# Design review: a nanobody against a bacterial cytotoxin

Target, a bacterial cytotoxin: MELYFTEQFEAAYDKLTADEKRGVLKALNLLGDNPKYSSLYVKKMEGCRNIWEARSSKRVRMTFEMKGNVILLRNVGEHDRVLKNP

Starting nanobody, numbered sequentially along the chain: EVQLVESGGGVVQPGGSLRLSCAASGFNISILYSYWYRQAAGIERELIASISNIGDTKYVDSVKGRFTISRDNSENTMYLQMNSLRAEDTGLYYCAARGAGRGGKPDYWGQGTLVTVSS

Computed backbone of the complex, before any changes:
């Protein structure tokens, strides 16, 4: 899978702690290899057109769009905040 | 943990060539935004070249046409091919990486490798 990043994702990533960044980088590596890995808990978000969620850690989530072999990363951060602005 | 290790620095005559390597471990270089910086004595470290996770490259004007950034995902290694070297290219060369897109500052840095261009 090819990963692309929105400016929103890039800005949100920069606000993460070092530990959160390490978890996000691991999740991004898995997502690029195979979005179906069970550890990612990838699911389509209800009420949103073509927006998916993956888990980086218990509290940290990523949102993305998926089309063909392309993944566009949209947002990352604490679960409740990401749900409000996927 | 991401680690970056540079190699390939040395002493070369003006007009000569060197290839620098940046071996990455702990992470796949294919998803990183990767950079080369250099630092001459008494000057702040400057970005000279970058390569995106999808292979797009950028260069500063002073090295454009002479330096080429590349990567080999199977070896998890980034390279800087330096041709037509000048005395002004002398300095400490650092590889650096960022995990999420093109904006922002690098998250990870190597130790540096010294390039000396002198006759």
């Amino acid at each position: 899978m090819e990963l692309y990043f929105t400016e929103q994702f890039e800005a949100a990533y920069d606000k993460l702690t070092a530990d959160e960044k390490r978890g996000v980088l691991k999740a991004l590596n898995l997502l690029g290899d195979n979005p179906k890995y069970s550890s990612l808990y990838v699911k389509k978000m209800e009420g949103c057109r073509n927006i998916w969620e993956a888990r980086s850690s218990k509290r940290v989530r990523m949102t993305f769009e998926m089309k063909g072999n392309v993944i566009l990363l949209r947002n990352v951060g604490e679960h409740d905040r990401v749900l409000k602005n996927p | 943990e991401v680690q970056l290790v540079e190699s390939g620095g040395g002493v070369v005559q003006p007009g000569g060539s060197l290839r620098l390597s940046c071996a990455a471990s702990g992470f796949n270089i294919s998803i990183l935004y990767s950079y080369w910086y250099r630092q001459a004595a008494g000057i702040e470290r400057e970005l000279i070249a970058s390569i995106s996770n999808i292979g797009d490259t950028k260069y500063v004007d002073s090295v454009k046409g002479r330096f080429t950034i590349s990567r080999d995902n199977s070896e998890n290694t980034m390279y800087l091919q330096m041709n037509s070297l000048r005395a002004e290219d002398t300095g400490l060369y650092y590889c650096a990486a960022r995990g999420a897109g093109r904006g922002g500052k690098p998250d990870y840095w190597g130790q540096g490798t010294l390039v000396t261009v002198s006759s």

All structures and binding outcomes described here were computed, and none was measured.

## CDR1 and the middle of CDR3

The first variant carried p.Phe27Ile in CDR1, where the phenylalanine lay against target Leu25. The modelled interface improved, and this variant became the incumbent. Ile27 kept the Leu25 contact, while binder Arg98 gained packing against target Tyr13. A smaller aliphatic side chain may have fitted this helical surface more easily than a ring.

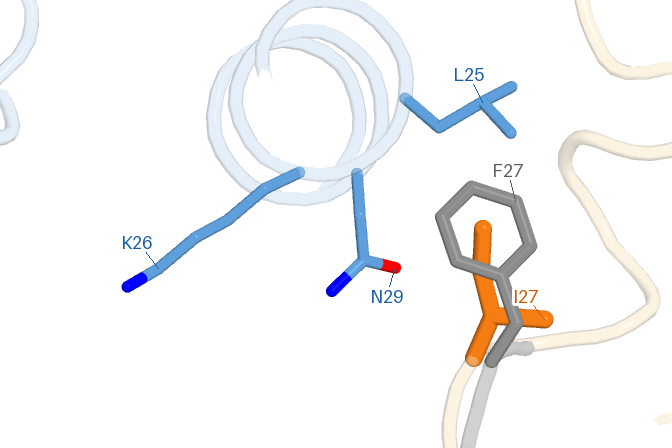
The p.Phe27Ile substitution near target Leu25, Lys26 and Asn29, with the old side chain gray, the new one orange and target residues blue. Here and below, any dashes link polar atoms that lie close in one sampled model; some don't hold up in repeat predictions, and the text doesn't count them.

In CDR3, p.Gly103Arg replaced a glycine that only grazed target Glu10 and Asp14. Predicted binding was essentially unchanged, and the incumbent stayed. Arg103 formed salt bridges with target Glu7 and Glu10 and a backbone hydrogen bond to Glu10, but binder Arg98 and Arg102 lost their hydrogen bonds to Glu10. The gains and losses may have cancelled.

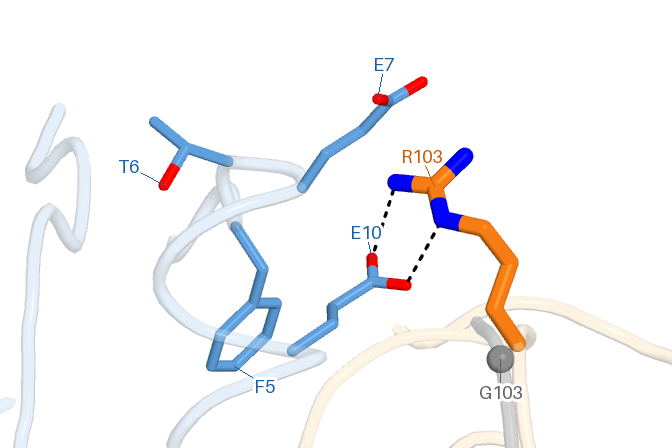
The p.Gly103Arg substitution beside target Phe5, Thr6, Glu7 and Glu10.

Back in CDR1, p.Ile27Leu exchanged the isoleucine on target Leu25 for its isomer. This was predicted to be neutral, so Ile27 was retained. Leucine made the same contact, suggesting that the position of the branch mattered little.

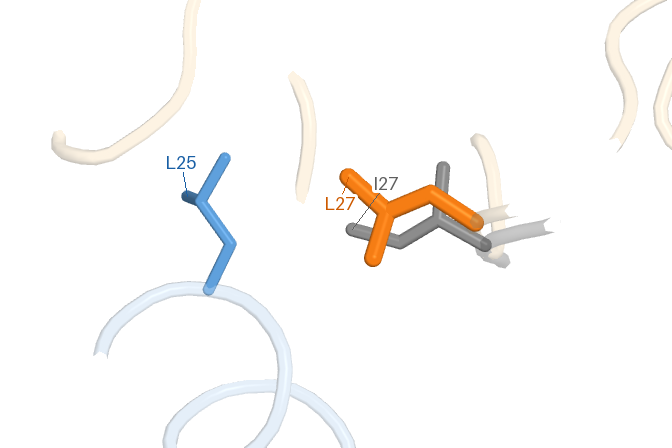
The p.Ile27Leu substitution next to target Leu25.

The substitution p.Ile31Asn put an amide in place of a CDR1 side chain that rested on target Leu28 and Asn29. It came out behind in the prediction and was dropped. Asn31 hydrogen-bonded to Asn29, but the packing disappeared, and binder Asn28 lost its own hydrogen bond and packing with Asn29. The new polar contact was probably poor compensation for uncovering a hydrophobic patch.

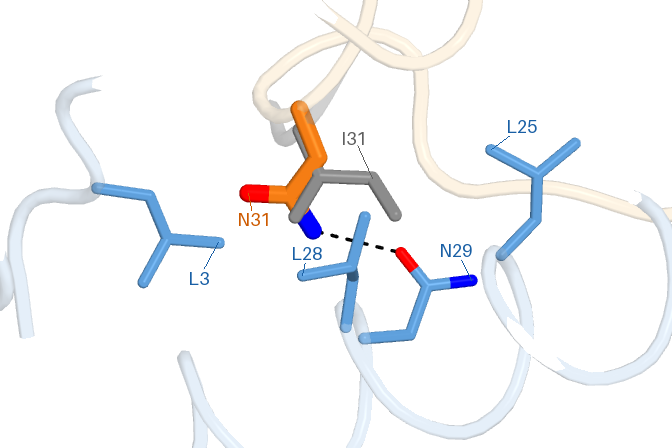
The p.Ile31Asn substitution among target Leu3, Leu25, Leu28 and Asn29.

## Around target Tyr13 and Phe9

The next variant combined p.Ser34Met in CDR1 with p.Asp107Glu in CDR3. Ser34 had no stable contact with the target, whereas Asp107 lay against target Tyr13, hydrogen-bonded to it and formed a salt bridge with target Lys21. The pair gave a predicted gain, and both substitutions were carried forward.

Glu107 preserved those interactions, and Met34 also made no lasting contact. Elsewhere, binder Asn28 and Tyr33 gained hydrogen bonds to target Asn29 and Glu10 respectively, and binder Asn53 met target Phe5. Binder Arg98 and Arg102 lost hydrogen bonds to Glu10, and binder Ala100 left Tyr13. The longer acid or the methionine may have resettled the loops, but neither could be credited alone.

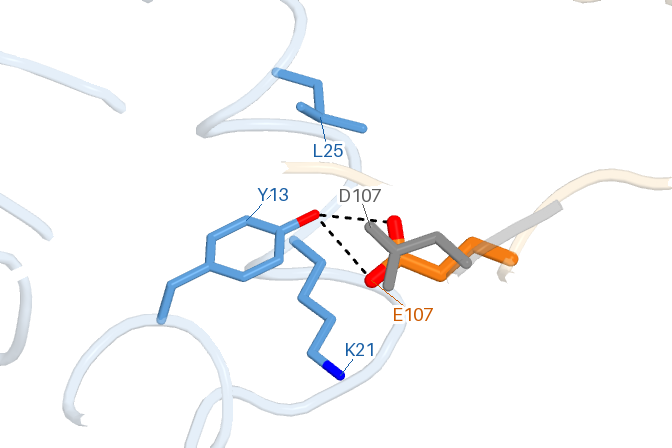
The p.Asp107Glu substitution with target Tyr13, Lys21 and Leu25.

Within CDR3, p.Gly99Val was paired with p.Glu107Asp. Gly99 had brushed target Tyr13 and Leu25, while Glu107 engaged target Tyr13 and Lys21. Predicted binding was sharply reduced, and neither substitution was kept. The nanobody could no longer be placed reliably on the target. Since Asp107 had been compatible with a defined complex earlier, suspicion fell on valine, which may have crowded the site or disfavored a backbone shape open to glycine.

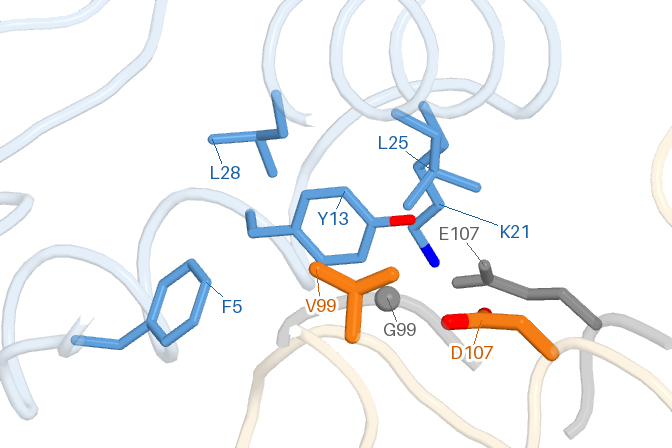
The p.Gly99Val and p.Glu107Asp substitutions with target Phe5, Tyr13, Lys21, Leu25 and Leu28.

At the neighboring CDR3 position, p.Ala100Leu enlarged a methyl group that sat against target Phe5 and Phe9. The result was a large predicted loss, and alanine stayed. No dependable binding geometry emerged, so the new contacts could not be read. The space beside these aromatic rings was probably too small for leucine.

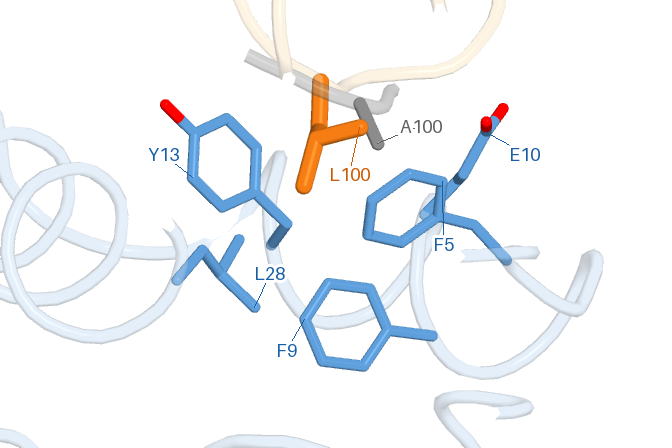
The p.Ala100Leu substitution amid target Phe5, Phe9, Glu10, Tyr13 and Leu28.

## CDR3 at target Glu10 and Asp14

Two CDR3 charges were removed by p.Arg98Met and p.Arg102Asn. Arg98 had formed a salt bridge with target Asp14 while lying near the like-charged target Lys21, and Arg102 had only skimmed target Glu10. The modelled interface deteriorated, leaving the incumbent in place. Met98 made no stable contact, although Asn102 lay against Glu10 and formed a backbone hydrogen bond to Asp14. The missing salt bridge was a plausible cause, but this variant did not isolate it.

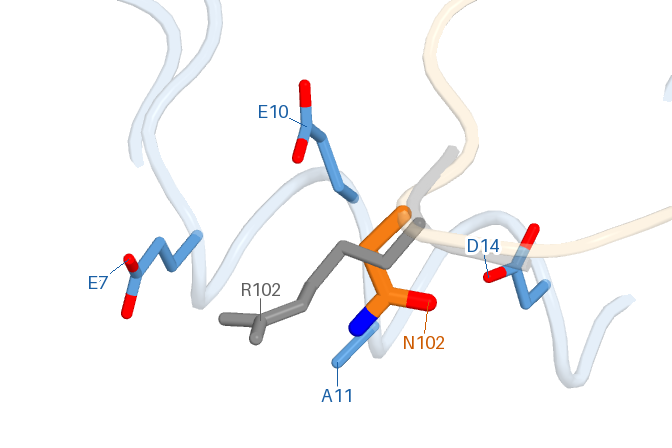
The p.Arg102Asn substitution near target Glu7, Glu10, Ala11 and Asp14.

The same arginines, one paired with Asp14 and the other at the edge of Glu10, were then changed by p.Arg98Asn and p.Arg102Lys. This variant came out about level in the prediction and was not adopted. Asn98 had no steady partner, but Lys102 packed against Glu10, formed a salt bridge with it and made a backbone hydrogen bond to Asp14. Binder Ala100 regained target Tyr13, while binder Glu107 lost its bridge to target Lys21. A new ion pair on this acidic patch may have offset the one removed.

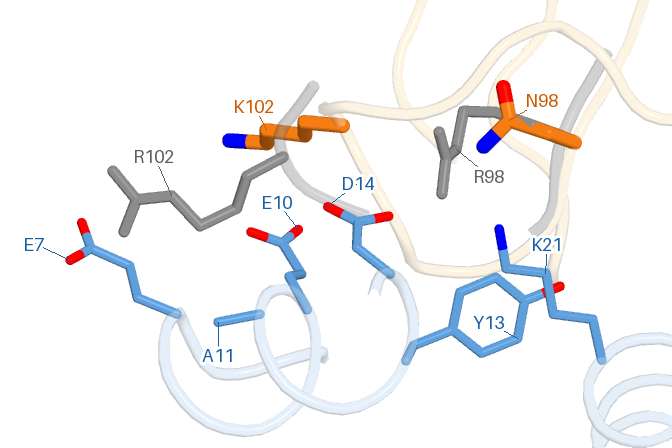
The p.Arg98Asn and p.Arg102Lys substitutions with target residues including Glu10, Tyr13, Asp14 and Lys21.

On its own, p.Arg102Tyr placed an aromatic ring at the CDR3 position that scarcely reached target Glu10. It was predicted to be beneficial and entered the incumbent. Tyr102 itself remained marginal to the interface. However, binder Leu32 now met target Leu25, binder Ala100 met target Tyr13, and the backbone of binder Gly103 hydrogen-bonded to Glu10. Binder Asn28 and Tyr33 each lost a hydrogen bond, and binder Asn53 left target Phe5. The tyrosine's own contacts did not explain the gain, which may have come through loop shape.

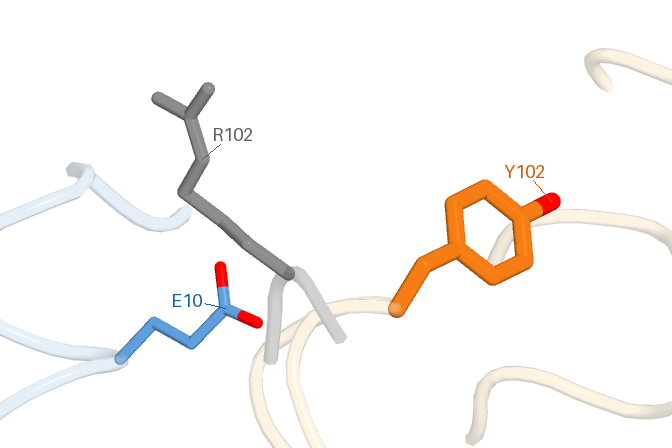
The p.Arg102Tyr substitution beside target Glu10, with the previous binder superimposed on the new pose.

## CDR1 and CDR3 across the target helices

The following variant joined p.Ile27Leu in CDR1 to p.Arg98Ile in CDR3, altering the contact with target Leu25 and the salt bridge to target Asp14. It fell far behind in the prediction and was discarded. Leu27 touched target Leu25 and Asn29, whereas Ile98 found no stable partner. The Leu32 and Gly103 contacts that had arrived with binder Tyr102 vanished, and the earlier ones of binder Asn28, Tyr33 and Asn53 returned. Because p.Ile27Leu alone had been neutral in an earlier background, replacing Arg98 was the likelier cause.

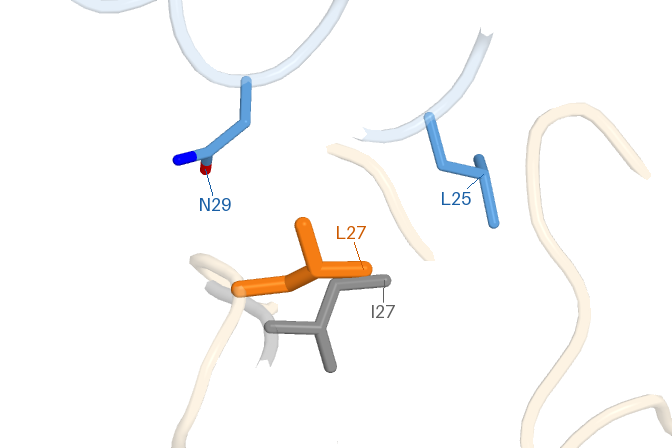
The p.Ile27Leu substitution alongside target Leu25 and Asn29.

In CDR3, p.Ala100Leu was combined with p.Gly103Lys. Ala100 now rested on target Phe9 and Tyr13, and Gly103 made its backbone hydrogen bond to target Glu10. The combination was predicted to be strongly deleterious, and the incumbent stood. No trustworthy pose was obtained. Leu100 had done the same alone, so crowding there could account for the result, leaving the lysine's effect unknown.

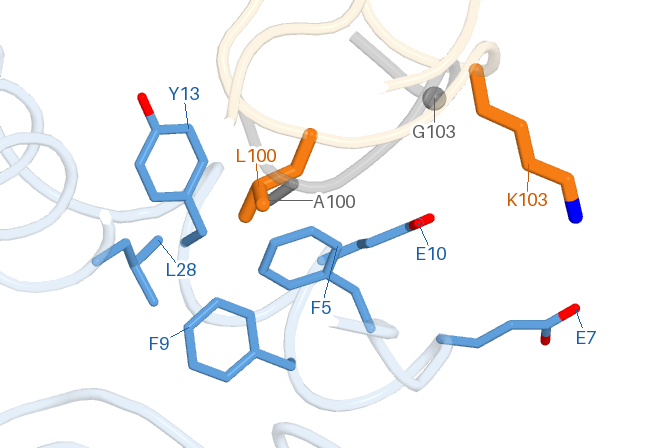
The p.Ala100Leu and p.Gly103Lys substitutions with target residues including Phe5, Glu7, Phe9, Glu10 and Tyr13.

Together, p.Ile27Phe and p.Glu107Asp restored two starting residues. Ile27 had lain on target Leu25, while Glu107 engaged target Tyr13 and Lys21 close to the like-charged target Asp14. The modelled interface deteriorated markedly, so Ile27 and Glu107 remained. Phe27 reached target Leu25 and Asn29, and Asp107 kept the Tyr13 and Lys21 interactions. Binder Leu32 lost Leu25, although binder Arg98 and Ala100 gained contacts with target Glu10 and Phe5 respectively. The direction agreed with earlier variants, but these contacts did not explain the size of the loss.

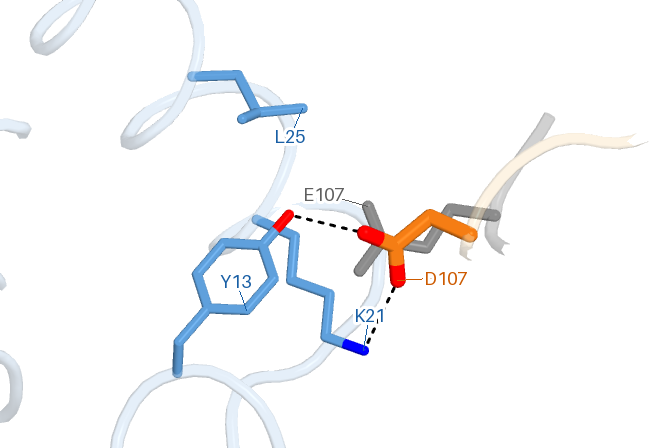
The p.Glu107Asp substitution facing target Tyr13, Lys21 and Leu25.

With p.Gly104Pro, a ring was introduced at a CDR3 glycine that lightly touched target Glu10 and Asp14. Predicted binding was reduced, and glycine was kept. Pro104 made only glancing contact with Asp14. So small a contact change explained little, though proline may have restricted a loop that needed glycine's backbone freedom.

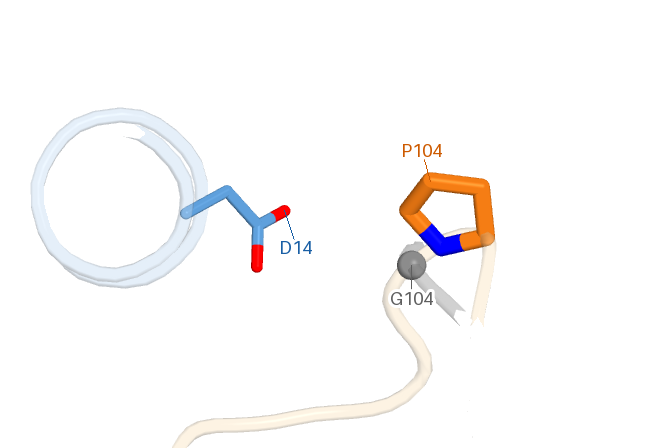
The p.Gly104Pro substitution near target Asp14.

## The target's N-terminal strand and adjoining helices

Another variant carried p.Ile54Leu in CDR2 and p.Tyr108Phe in CDR3. Ile54 had sat against Tyr4 on the target's strand, and Tyr108 against Leu25 on a target helix. Predicted binding improved, making this the incumbent. Both new residues kept those contacts, with Leu54 also reaching target Glu2 and Phe108 also reaching target Arg22. Binder Glu107 lost its salt bridge to target Lys21 but was no longer close to target Asp14. Broader packing may have produced the gain, although the two substitutions were never separated.

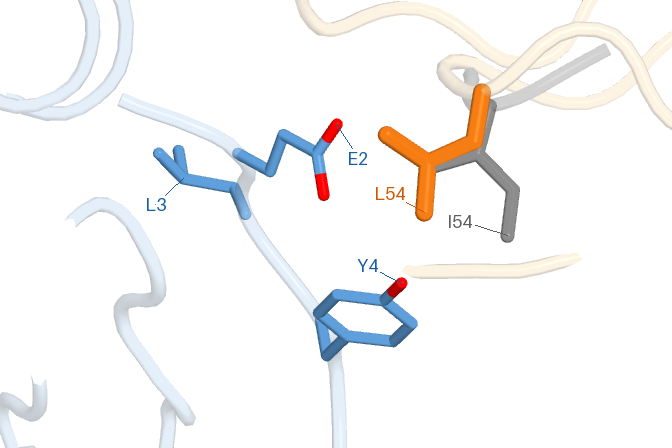
The p.Ile54Leu substitution against target Glu2, Leu3 and Tyr4.

Next, p.Asn28Thr in CDR1 accompanied p.Ala100Phe in CDR3. Asn28 had made a backbone hydrogen bond to target Asn29, and Ala100 had touched target Phe9 and Tyr13. A large predicted loss followed, and neither was retained. The position of the nanobody became too uncertain to assign contacts. Excess bulk at position 100 would fit the leucine variants, though a contribution from threonine could not be excluded.

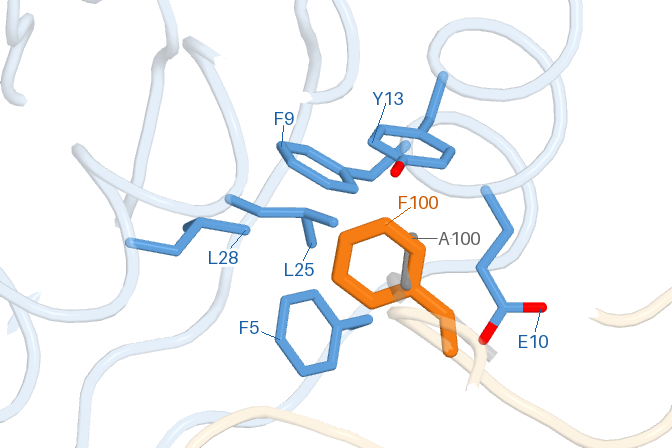
The p.Ala100Phe substitution among target residues including Phe5, Phe9, Tyr13 and Leu28.

The substitutions p.Tyr33Trp in CDR1 and p.Arg98Asn in CDR3 replaced a ring resting on target Phe5 and the arginine paired with target Asp14. Predicted binding was greatly reduced, and the incumbent held. Neither new residue kept a stable target contact. Binder Gly103 also lost its hydrogen bond to target Glu10, and binder Phe108 left target Arg22. Asn98 had been tolerated alongside Lys102, so the absence of that compensating charge may have mattered, as may the larger ring at position 33.

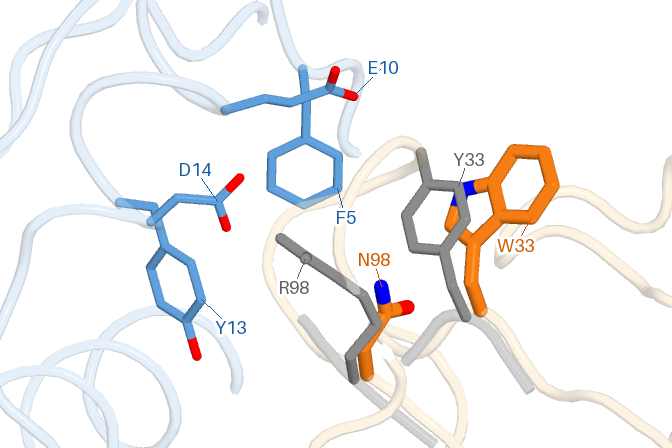
The p.Tyr33Trp and p.Arg98Asn substitutions with target Phe5, Glu10, Tyr13 and Asp14.

## The whole interface

The best design carried p.Phe27Ile, p.Ser34Met, p.Ile54Leu, p.Arg102Tyr, p.Asp107Glu and p.Tyr108Phe. It came out far ahead of the starting nanobody in the prediction, with a confidently modelled interface.

Final nanobody: EVQLVESGGGVVQPGGSLRLSCAASGINISILYMYWYRQAAGIERELIASISNLGDTKYVDSVKGRFTISRDNSENTMYLQMNSLRAEDTGLYYCAARGAGYGGKPEFWGQGTLVTVSS

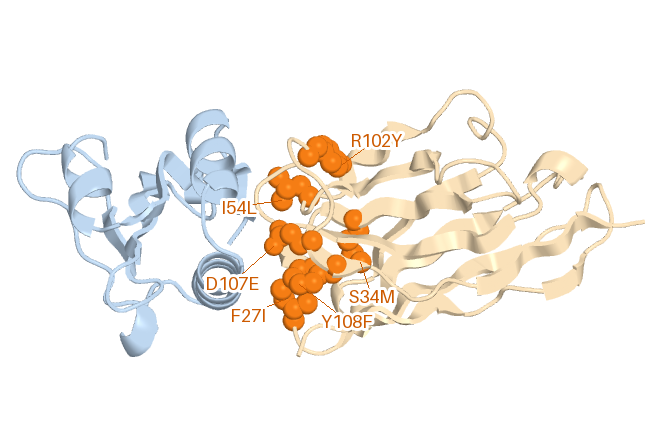
The final complex, with the target pale blue, the binder pale orange and side chains that differ from the start as orange spheres.

The predictions favored hydrophobic cover for target Leu25 and Leu28, supplied by binder Ile27, Ile31, Leu32 and Phe108. Position 27 did better with a medium aliphatic side chain than with phenylalanine, and position 31 with isoleucine than with asparagine. Along the target strand, binder Tyr33 lay on Phe5, binder Asn53 hydrogen-bonded to the Leu3 backbone, and binder Leu54 covered Glu2 and Tyr4.

In CDR3, the predictions favored a small residue at position 100 against target Phe9 and Tyr13, and a positive charge facing the acidic patch, supplied by Arg98 at target Asp14. They also favored Tyr102, despite its slight contact, and designs with Glu107 hydrogen-bonded to target Tyr13. Support for Met34, Leu54, Glu107 and Phe108 came only from paired substitutions.

The clearest things to avoid, by these predictions, were bulk at binder position 100 and removal of Arg98 without a replacement salt bridge, along with proline at 104 and probably valine at 99. Extra salt bridges from position 103 brought no predicted gain over glycine and its backbone hydrogen bond to target Glu10.